The binder covered a patch of strands and loops on a cyclophilin-like domain-containing protein from Holdemania filiformis, where aromatic rings lay among acidic and small polar side chains. It was an antibody Fv, and every structure and binding effect described here came from computation rather than laboratory measurement.

Target sequence: MRIQIESETVTILCELNDSQAAADLVVQLPLTIEVENFSTNEKTFYPPEKLDISDAQLANAEKGTLAYYSPWADVVLFYDHFGQGSQLYELGQVIDGIDEIEALSGTITITVSE

Starting binder: VH: EVQLVQSGAEVKKPGASVKVSCKASGYTFTGGNMYWVRQAPGQGLEWIGEINVYNGKANFNEKFKSRATLTVDTSTSTAYLELSSLRSEDTAVYYCARDRPFDYWGQGTLVTVSS VL: DIQMTQSPSSLSASVGDRVTITCKASQNIKYALAWFQQKPGKAPKGLIYSADTLESGVPSRFSGSGSGTDFTLTISSLQPEDFATYYCQQAYRNTITFGQGTKVEIK

Computed backbone of the complex, before any changes:
Amino acid sequence: MRIQIESETVTILCELNDSQAAADLVVQLPLTIEVENFSTNEKTFYPPEKLDISDAQLANAEKGTLAYYSPWADVVLFYDHFGQGSQLYELGQVIDGIDEIEALSGTITITVSE
Amino acid sequence: EVQLVQSGAEVKKPGASVKVSCKASGYTFTGGNMYWVRQAPGQGLEWIGEINVYNGKANFNEKFKSRATLTVDTSTSTAYLELSSLRSEDTAVYYCARDRPFDYWGQGTLVTVSS
Amino acid sequence: DIQMTQSPSSLSASVGDRVTITCKASQNIKYALAWFQQKPGKAPKGLIYSADTLESGVPSRFSGSGSGTDFTLTISSLQPEDFATYYCQQAYRNTITFGQGTKVEIK
């Protein structure tokens, strides 16, 4: 399953994995929502409903990893290295626009991509 | 199993600097973030900043940005907070904490600033 | 910046009482809210993450609720070991802020 994340100037395409968490994100789309920078390596947004991580794998996050941090219930796009952290679960990977992640700001739209 | 062990208490004069260490064990110290928080006597918790262990980039509470330096040494699995130009109001217990939302905390380091 | 305001700042209660502590955010932080317990001379200990998710090993008498701006920590039947100071904490923005704390004292 592919999703598209867009701002006014940035378009990012992600391939999602088969986890229940990834499916739970997809059923909430389309979204128009705010993206925020966190730390030195993350763009984050908060889906309206929490994702089920019961079958999810811990992420080993690198530039282009899409992950879910269950303690804050946020979806994270990494634009620099993070590695493994407790309770950080992989949702998928960026397949196009990886160098544009850091420029993502403001209001974004998230849709299923065909 | 995860442990964060901090350096011992420090007594400093106003205008000096202090460097607090935080040694990690029980996990691979090659990624993630280390956070620094302080607590003045009888007061609440105050976030100082964070450092990405892999790339060494730091993010700070604006209050501390001009005086605080965060570093890591992955060869010794140790994070450091250095705070310069100390004042009496910097007297506090300083904590390191791992990850979001701080699932592991160090034991705290008391820094006393007095003339 | 996002301000976190706890109520009350302190309270007195007896063993067995139901205790409720609130935390209000100055703006919508979704579910990005944690609760911590701190005893004198000790580092804080995580209780609840994601507003309502109980940390492993934390007794079931602790519960959290809320989203957006209004959050509640509840202790259903207070025990002797629960006399402590409680803090809420947010990490929604690229900053981290704590509530000022709520001291729960023996009556």

The prefixes H: and L: mark the binder's heavy and light chains, and target residues have none. Numbering runs sequentially along each chain. Each mutant was built on the running best, initially the starting binder, and compared with it.

Swapping in H:Y54L/H:D99A left a much weaker predicted binder. H:Y54 in CDR-H2 had rested against H81, and H:D99 in CDR-H3 had hydrogen-bonded to the S86 backbone, which an alanine side chain cannot do. The mutant could not be placed reliably on the target, leaving the cause unresolved.

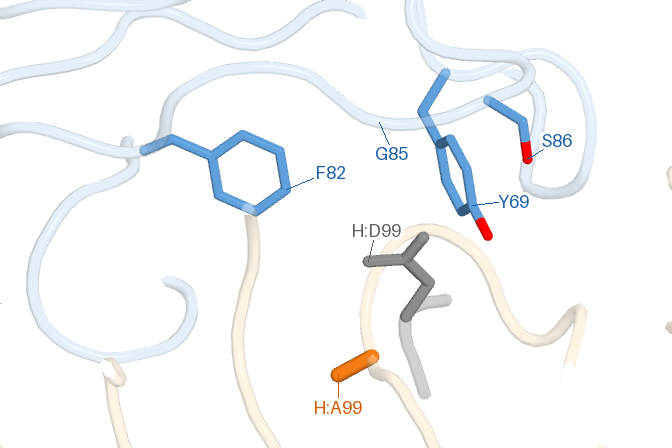
H:D99A is shown near Y69, F82 and S86, with the old side chain gray, the new one orange and target residues blue. Dashes in these pictures mark polar contacts in a single prediction; only those that persist from model to model count as bonds in the text.

Edited by H:N52Y/L:K30Q, the binder was predicted to bind about as strongly. In CDR-H2, tyrosine traded a hydrogen bond to the H81 backbone for packing against N41 and F82. In CDR-L1, glutamine stayed against Y46 and added a bond to its backbone. H:G32 lost its backbone bond to F82, so gains and losses may have cancelled.

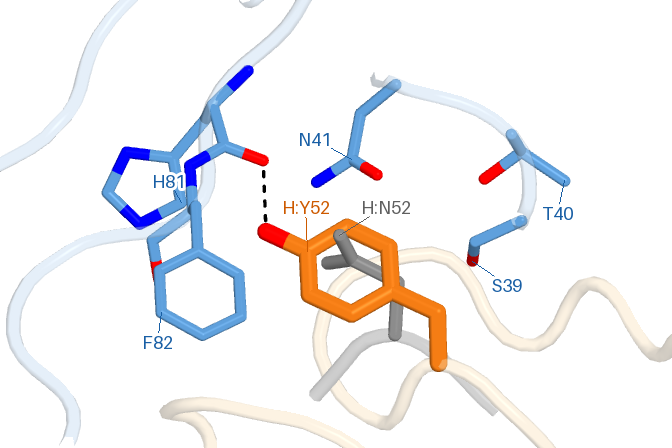
H:N52Y is shown with N41, H81 and F82.

Binding was modelled for H:Y35I/L:S50L, which hurt it severely. H:Y35 in CDR-H1 had only grazed F38, whereas L:S50 in CDR-L2 had made hydrogen bonds with K50, S70 and P71. Leucine is larger and has no hydroxyl, so it plausibly disrupted that network, but no dependable pose emerged to separate the two replacements.

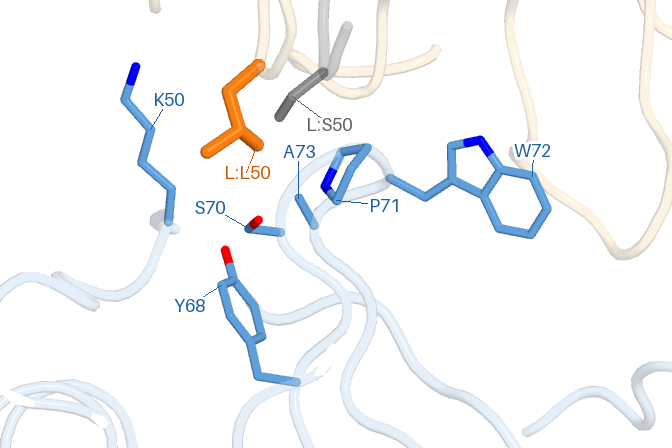
L:S50L is shown with K50, S70 and P71.

Once L:T53V/L:Y92F was introduced, the predicted interaction persisted essentially unaltered. Valine in CDR-L2 brushed K50 just as threonine had. Phenylalanine in CDR-L3 kept a ring against Y46, although the backbone hydrogen bond there disappeared. Neither hydroxyl seemed essential.

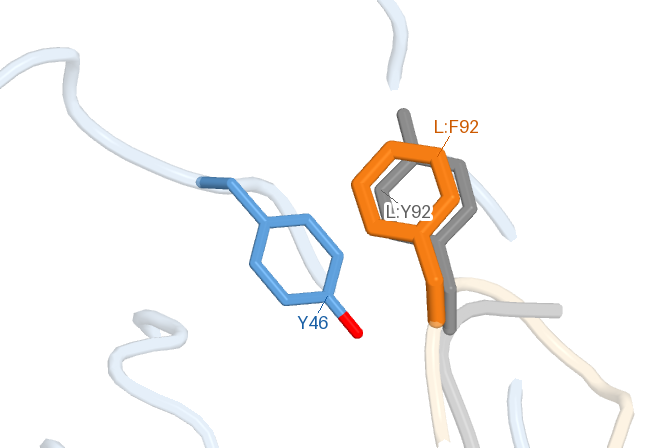
L:Y92F is shown beside Y46.

Swapping in H:Y54L/L:N94R gave an about equally good predicted binder. Leucine still lay against H81, and arginine in CDR-L3 preserved the asparagine's packing on N37 and F38 and its bond to the S39 backbone. Since H:Y54L was tolerated here, H:D99A became the likelier cause of the first mutant's decline.

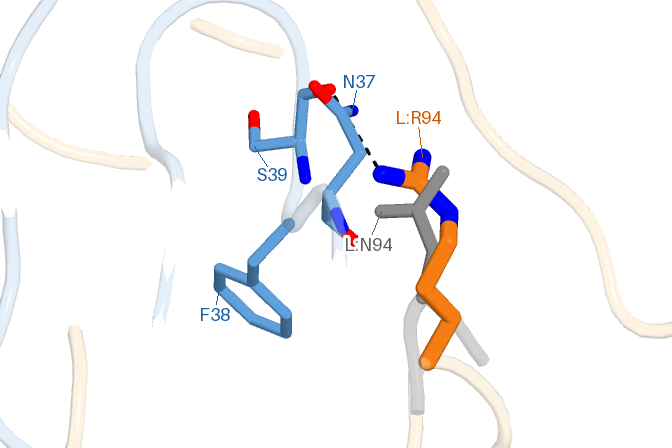
L:N94R is shown with N37, F38 and S39.

With H:P101L/L:A32R/L:Y92R, the binder was expected to bind more strongly. Leucine in CDR-H3 retained proline's contact with P71. In CDR-L1, L:A32 had simply packed against Y46 and W72. Arginine there kept W72, hydrogen-bonded to Y46 and reached D74 for a salt bridge. L:R92 gave up Y46 to pair with E36.

Matching positive charges to these acids may have outweighed the loss of hydrogen bonds from H:D99 and H:D103 to S86 and from H:R100 to Y69, though no replacement was tested alone. This mutant became the running best.

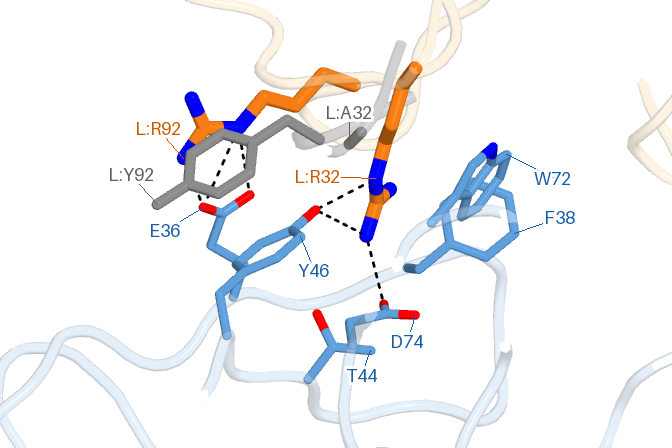
L:A32R and L:Y92R are shown with E36, Y46, W72 and D74.

Binding was computed for H:G31D/L:K30R, which helped it. Glycine in CDR-H1 had hardly reached F82, but aspartate packed against G83 and Q84 and hydrogen-bonded to the Q84 backbone. Neighbouring H:T30 gained a backbone bond to H81. L:R30 lay against Y46 as lysine had, while L:R32 lost its bridge to D74. The fuller grip on the H81 to Q84 loop offered a plausible explanation, and both replacements joined the running best.

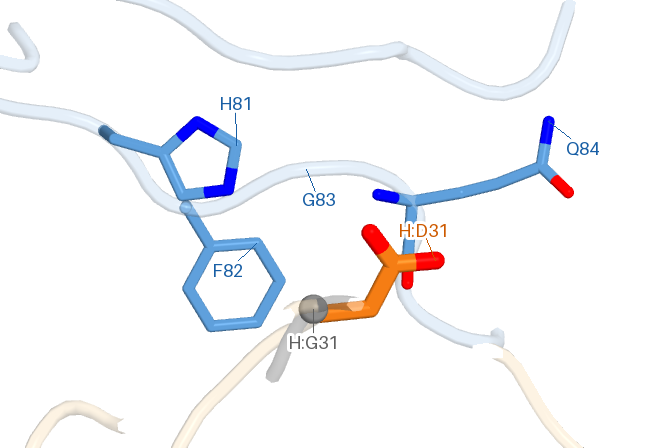
H:G31D is shown with F82, G83 and Q84.

Once L:Y49R/L:R92I was introduced, the modelled interaction weakened. The framework residue L:Y49 had packed against P71 and Q87 and hydrogen-bonded to Q87, and arginine kept only the bond. Isoleucine at L:92 lost the E36 salt bridge and made only glancing contact with E36 and Y46. Either loss could have mattered.

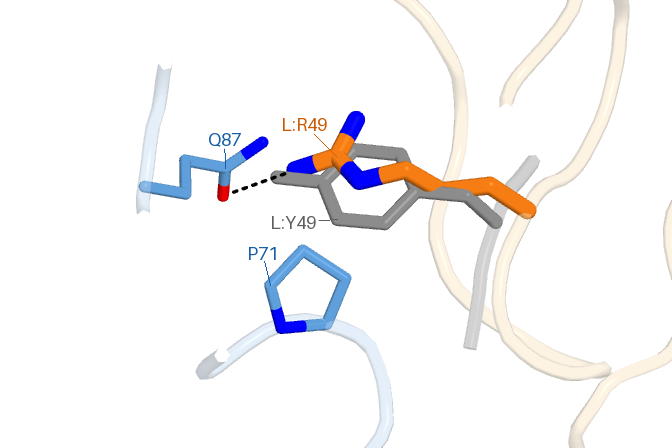
L:Y49R is shown with P71 and Q87.

Swapping in L:R32Y/L:A91F made the predicted binder far weaker. Tyrosine packed on Y46 but lost arginine's hydrogen bond to it and the contact with W72. Phenylalanine in CDR-L3 met W72 as alanine had, while L:Y49 lost its packing on Q87 and L:S50 its packing on P71. Two added rings may have crowded the space around W72.

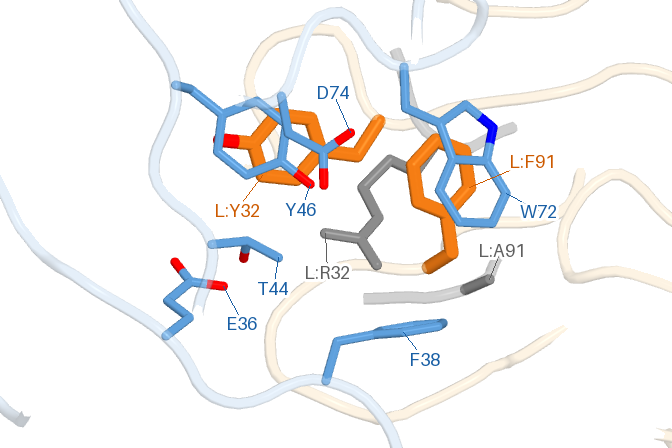
L:R32Y and L:A91F are shown with Y46, W72 and D74.

Edited by H:R100S/L:Y31H, the binder was expected to hold the target about as strongly. H:R100 in CDR-H3 had lain against F38, Y69 and W72 while forming a salt bridge with E42, and serine retained only F38 and W72. In CDR-L1, histidine moved from tyrosine's contact with K50 to pack on W72 and bond to its backbone. H:L101 also reached W72, and L:R32 regained D74, perhaps compensating for the missing arginine.

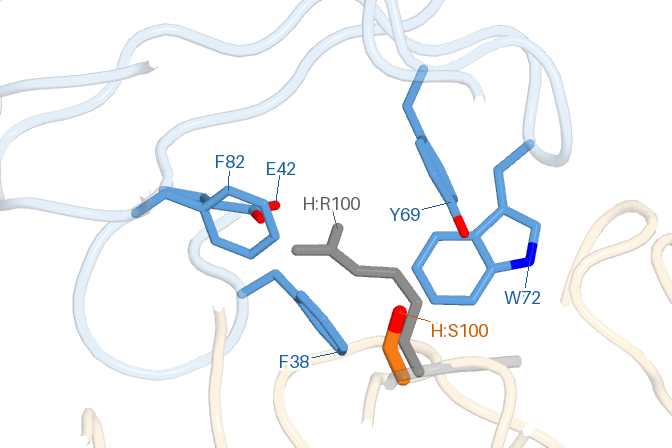
H:R100S is shown with F38, E42, Y69 and W72.

Binding was modelled for H:D31P/H:E50F, which hurt it greatly. Proline touched F82 but abandoned G83 and Q84, and it has no hydrogen-bond donor or side-chain acceptor. Phenylalanine in CDR-H2 pressed against S39, which glutamate had only skimmed. H:T30 and H:N52 lost their bonds to H81, and H:K57 its salt bridge to D80. New bonds to T40 apparently could not repay the loosened hold on that loop.

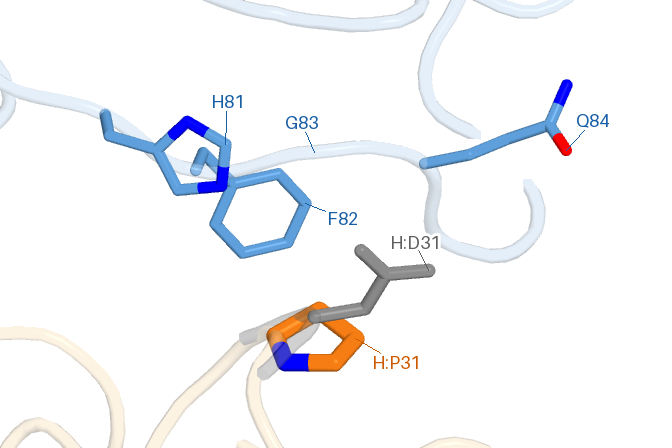
H:D31P is shown with F82, G83 and Q84.

Once H:E50W/H:R100G was introduced, the predicted interaction weakened. Tryptophan packed against F38 and S39, while glycine lost the E42 bridge and scarcely reached Y69 and W72. The binder shifted, giving up packing on Q84 and P71 and the D80 salt bridge. Added bulk, the missing side chain or both could have displaced it.

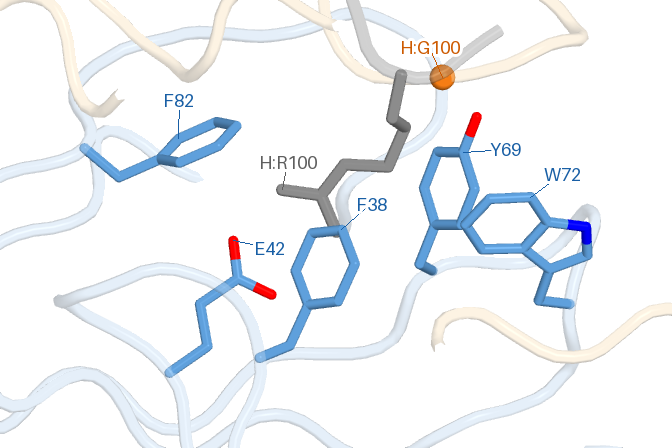
H:R100G is shown with F38, E42, Y69 and W72.

Swapping in H:N33E/L:Y31I produced a stronger predicted binder. In CDR-H1, glutamate exchanged asparagine's hydrogen bond to S39 for packing on F82. Isoleucine left K50 for W72, and H:N55 gained packing on D80. Covering the two aromatic rings may have helped, but H:E33 also sat near the like-charged E42, so the contacts explained the gain only partly. Both replacements entered the running best.

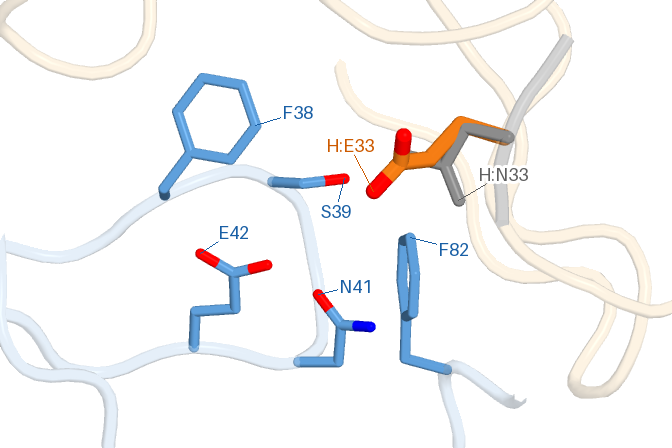
H:N33E is shown with S39, E42 and F82.

With L:A91S/L:I96Y in CDR-L3, the binder was predicted to bind about as well. Serine maintained the W72 contact, and tyrosine reached F38 where isoleucine had made no lasting contact. H:E33 no longer crowded E42 and bonded to S39, while H:R100 traded Y69 for F82. These rearrangements brought no clear benefit.

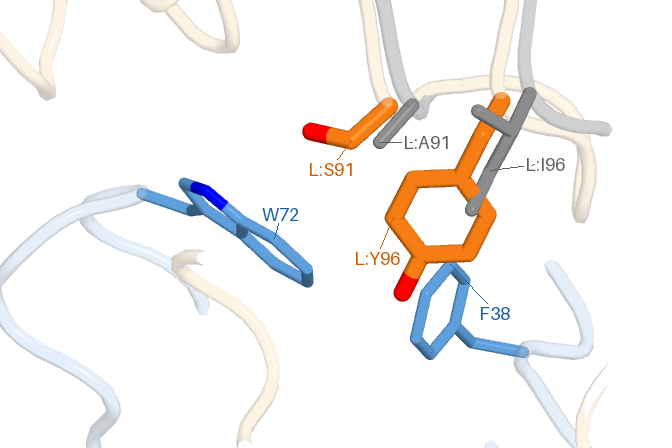
L:A91S and L:I96Y are shown with F38 and W72.

Binding was computed for H:E33N/H:R100L, which hurt it. Restoring asparagine recovered the S39 bond but surrendered F82. Leucine preserved packing on F38, Y69 and W72 without the E42 salt bridge. Because serine had been tolerated at H:100 in another pairing, the lost charge could not simply take the blame.

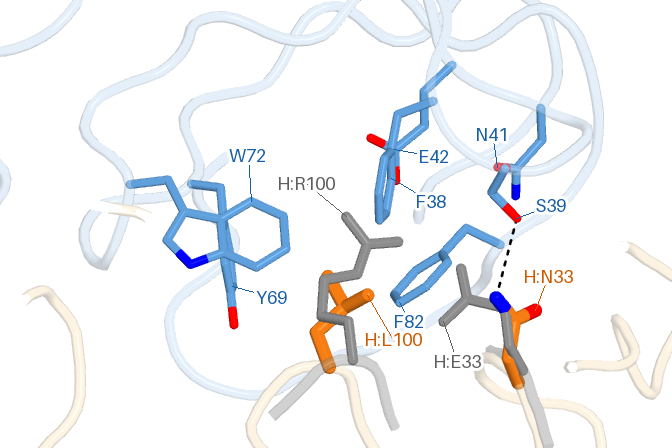
H:R100L and H:E33N are shown with F38, S39, E42, W72 and F82.

The best design overall therefore carried H:G31D/H:N33E/H:P101L and L:K30R/L:Y31I/L:A32R/L:Y92R. It had a confidently modelled interface and was predicted to bind far better than the starting binder.

Final binder: VH: EVQLVQSGAEVKKPGASVKVSCKASGYTFTDGEMYWVRQAPGQGLEWIGEINVYNGKANFNEKFKSRATLTVDTSTSTAYLELSSLRSEDTAVYYCARDRLFDYWGQGTLVTVSS VL: DIQMTQSPSSLSASVGDRVTITCKASQNIRIRLAWFQQKPGKAPKGLIYSADTLESGVPSRFSGSGSGTDFTLTISSLQPEDFATYYCQQARRNTITFGQGTKVEIK

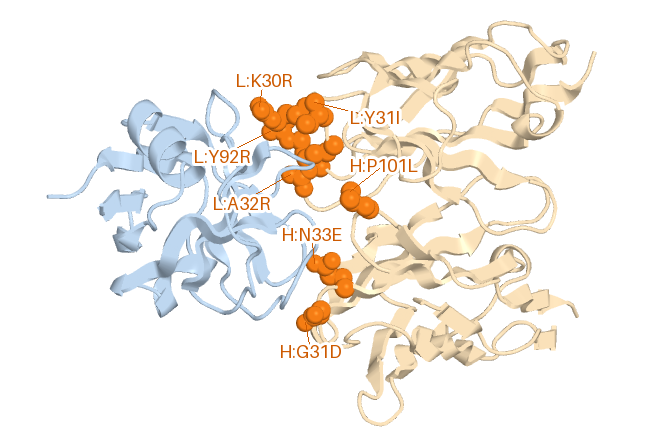
The final complex is shown with the target pale blue, the binder pale orange and the side chains that differ from the start as orange spheres.

The predictions favored a binder that covered the target's aromatic rings and offered positive charge to nearby acids. On the light chain, that meant arginine at L:32 against Y46 and W72, arginines at L:92 and L:93 facing E36, and isoleucine at L:31 with a small residue at L:91 beside W72. L:Y49, L:S50 and H:L101 enclosed P71. On the heavy chain, H:D31, H:E33 and H:K57 held the D80 to Q84 loop through hydrogen bonding, packing and a salt bridge. Arginine at H:100 suited the aromatic cluster beside E42, although it was not indispensable.

The predictions disfavored mutants with large rings at H:50 or at L:32 and L:91 together, proline at H:31, leucine at L:50, alanine at H:99, or glycine or leucine at H:100. They also disfavored losing the L:Y49 ring together with the L:R92 charge. Because replacements always came in groups, these preferences were firmer for the combinations than for any single residue.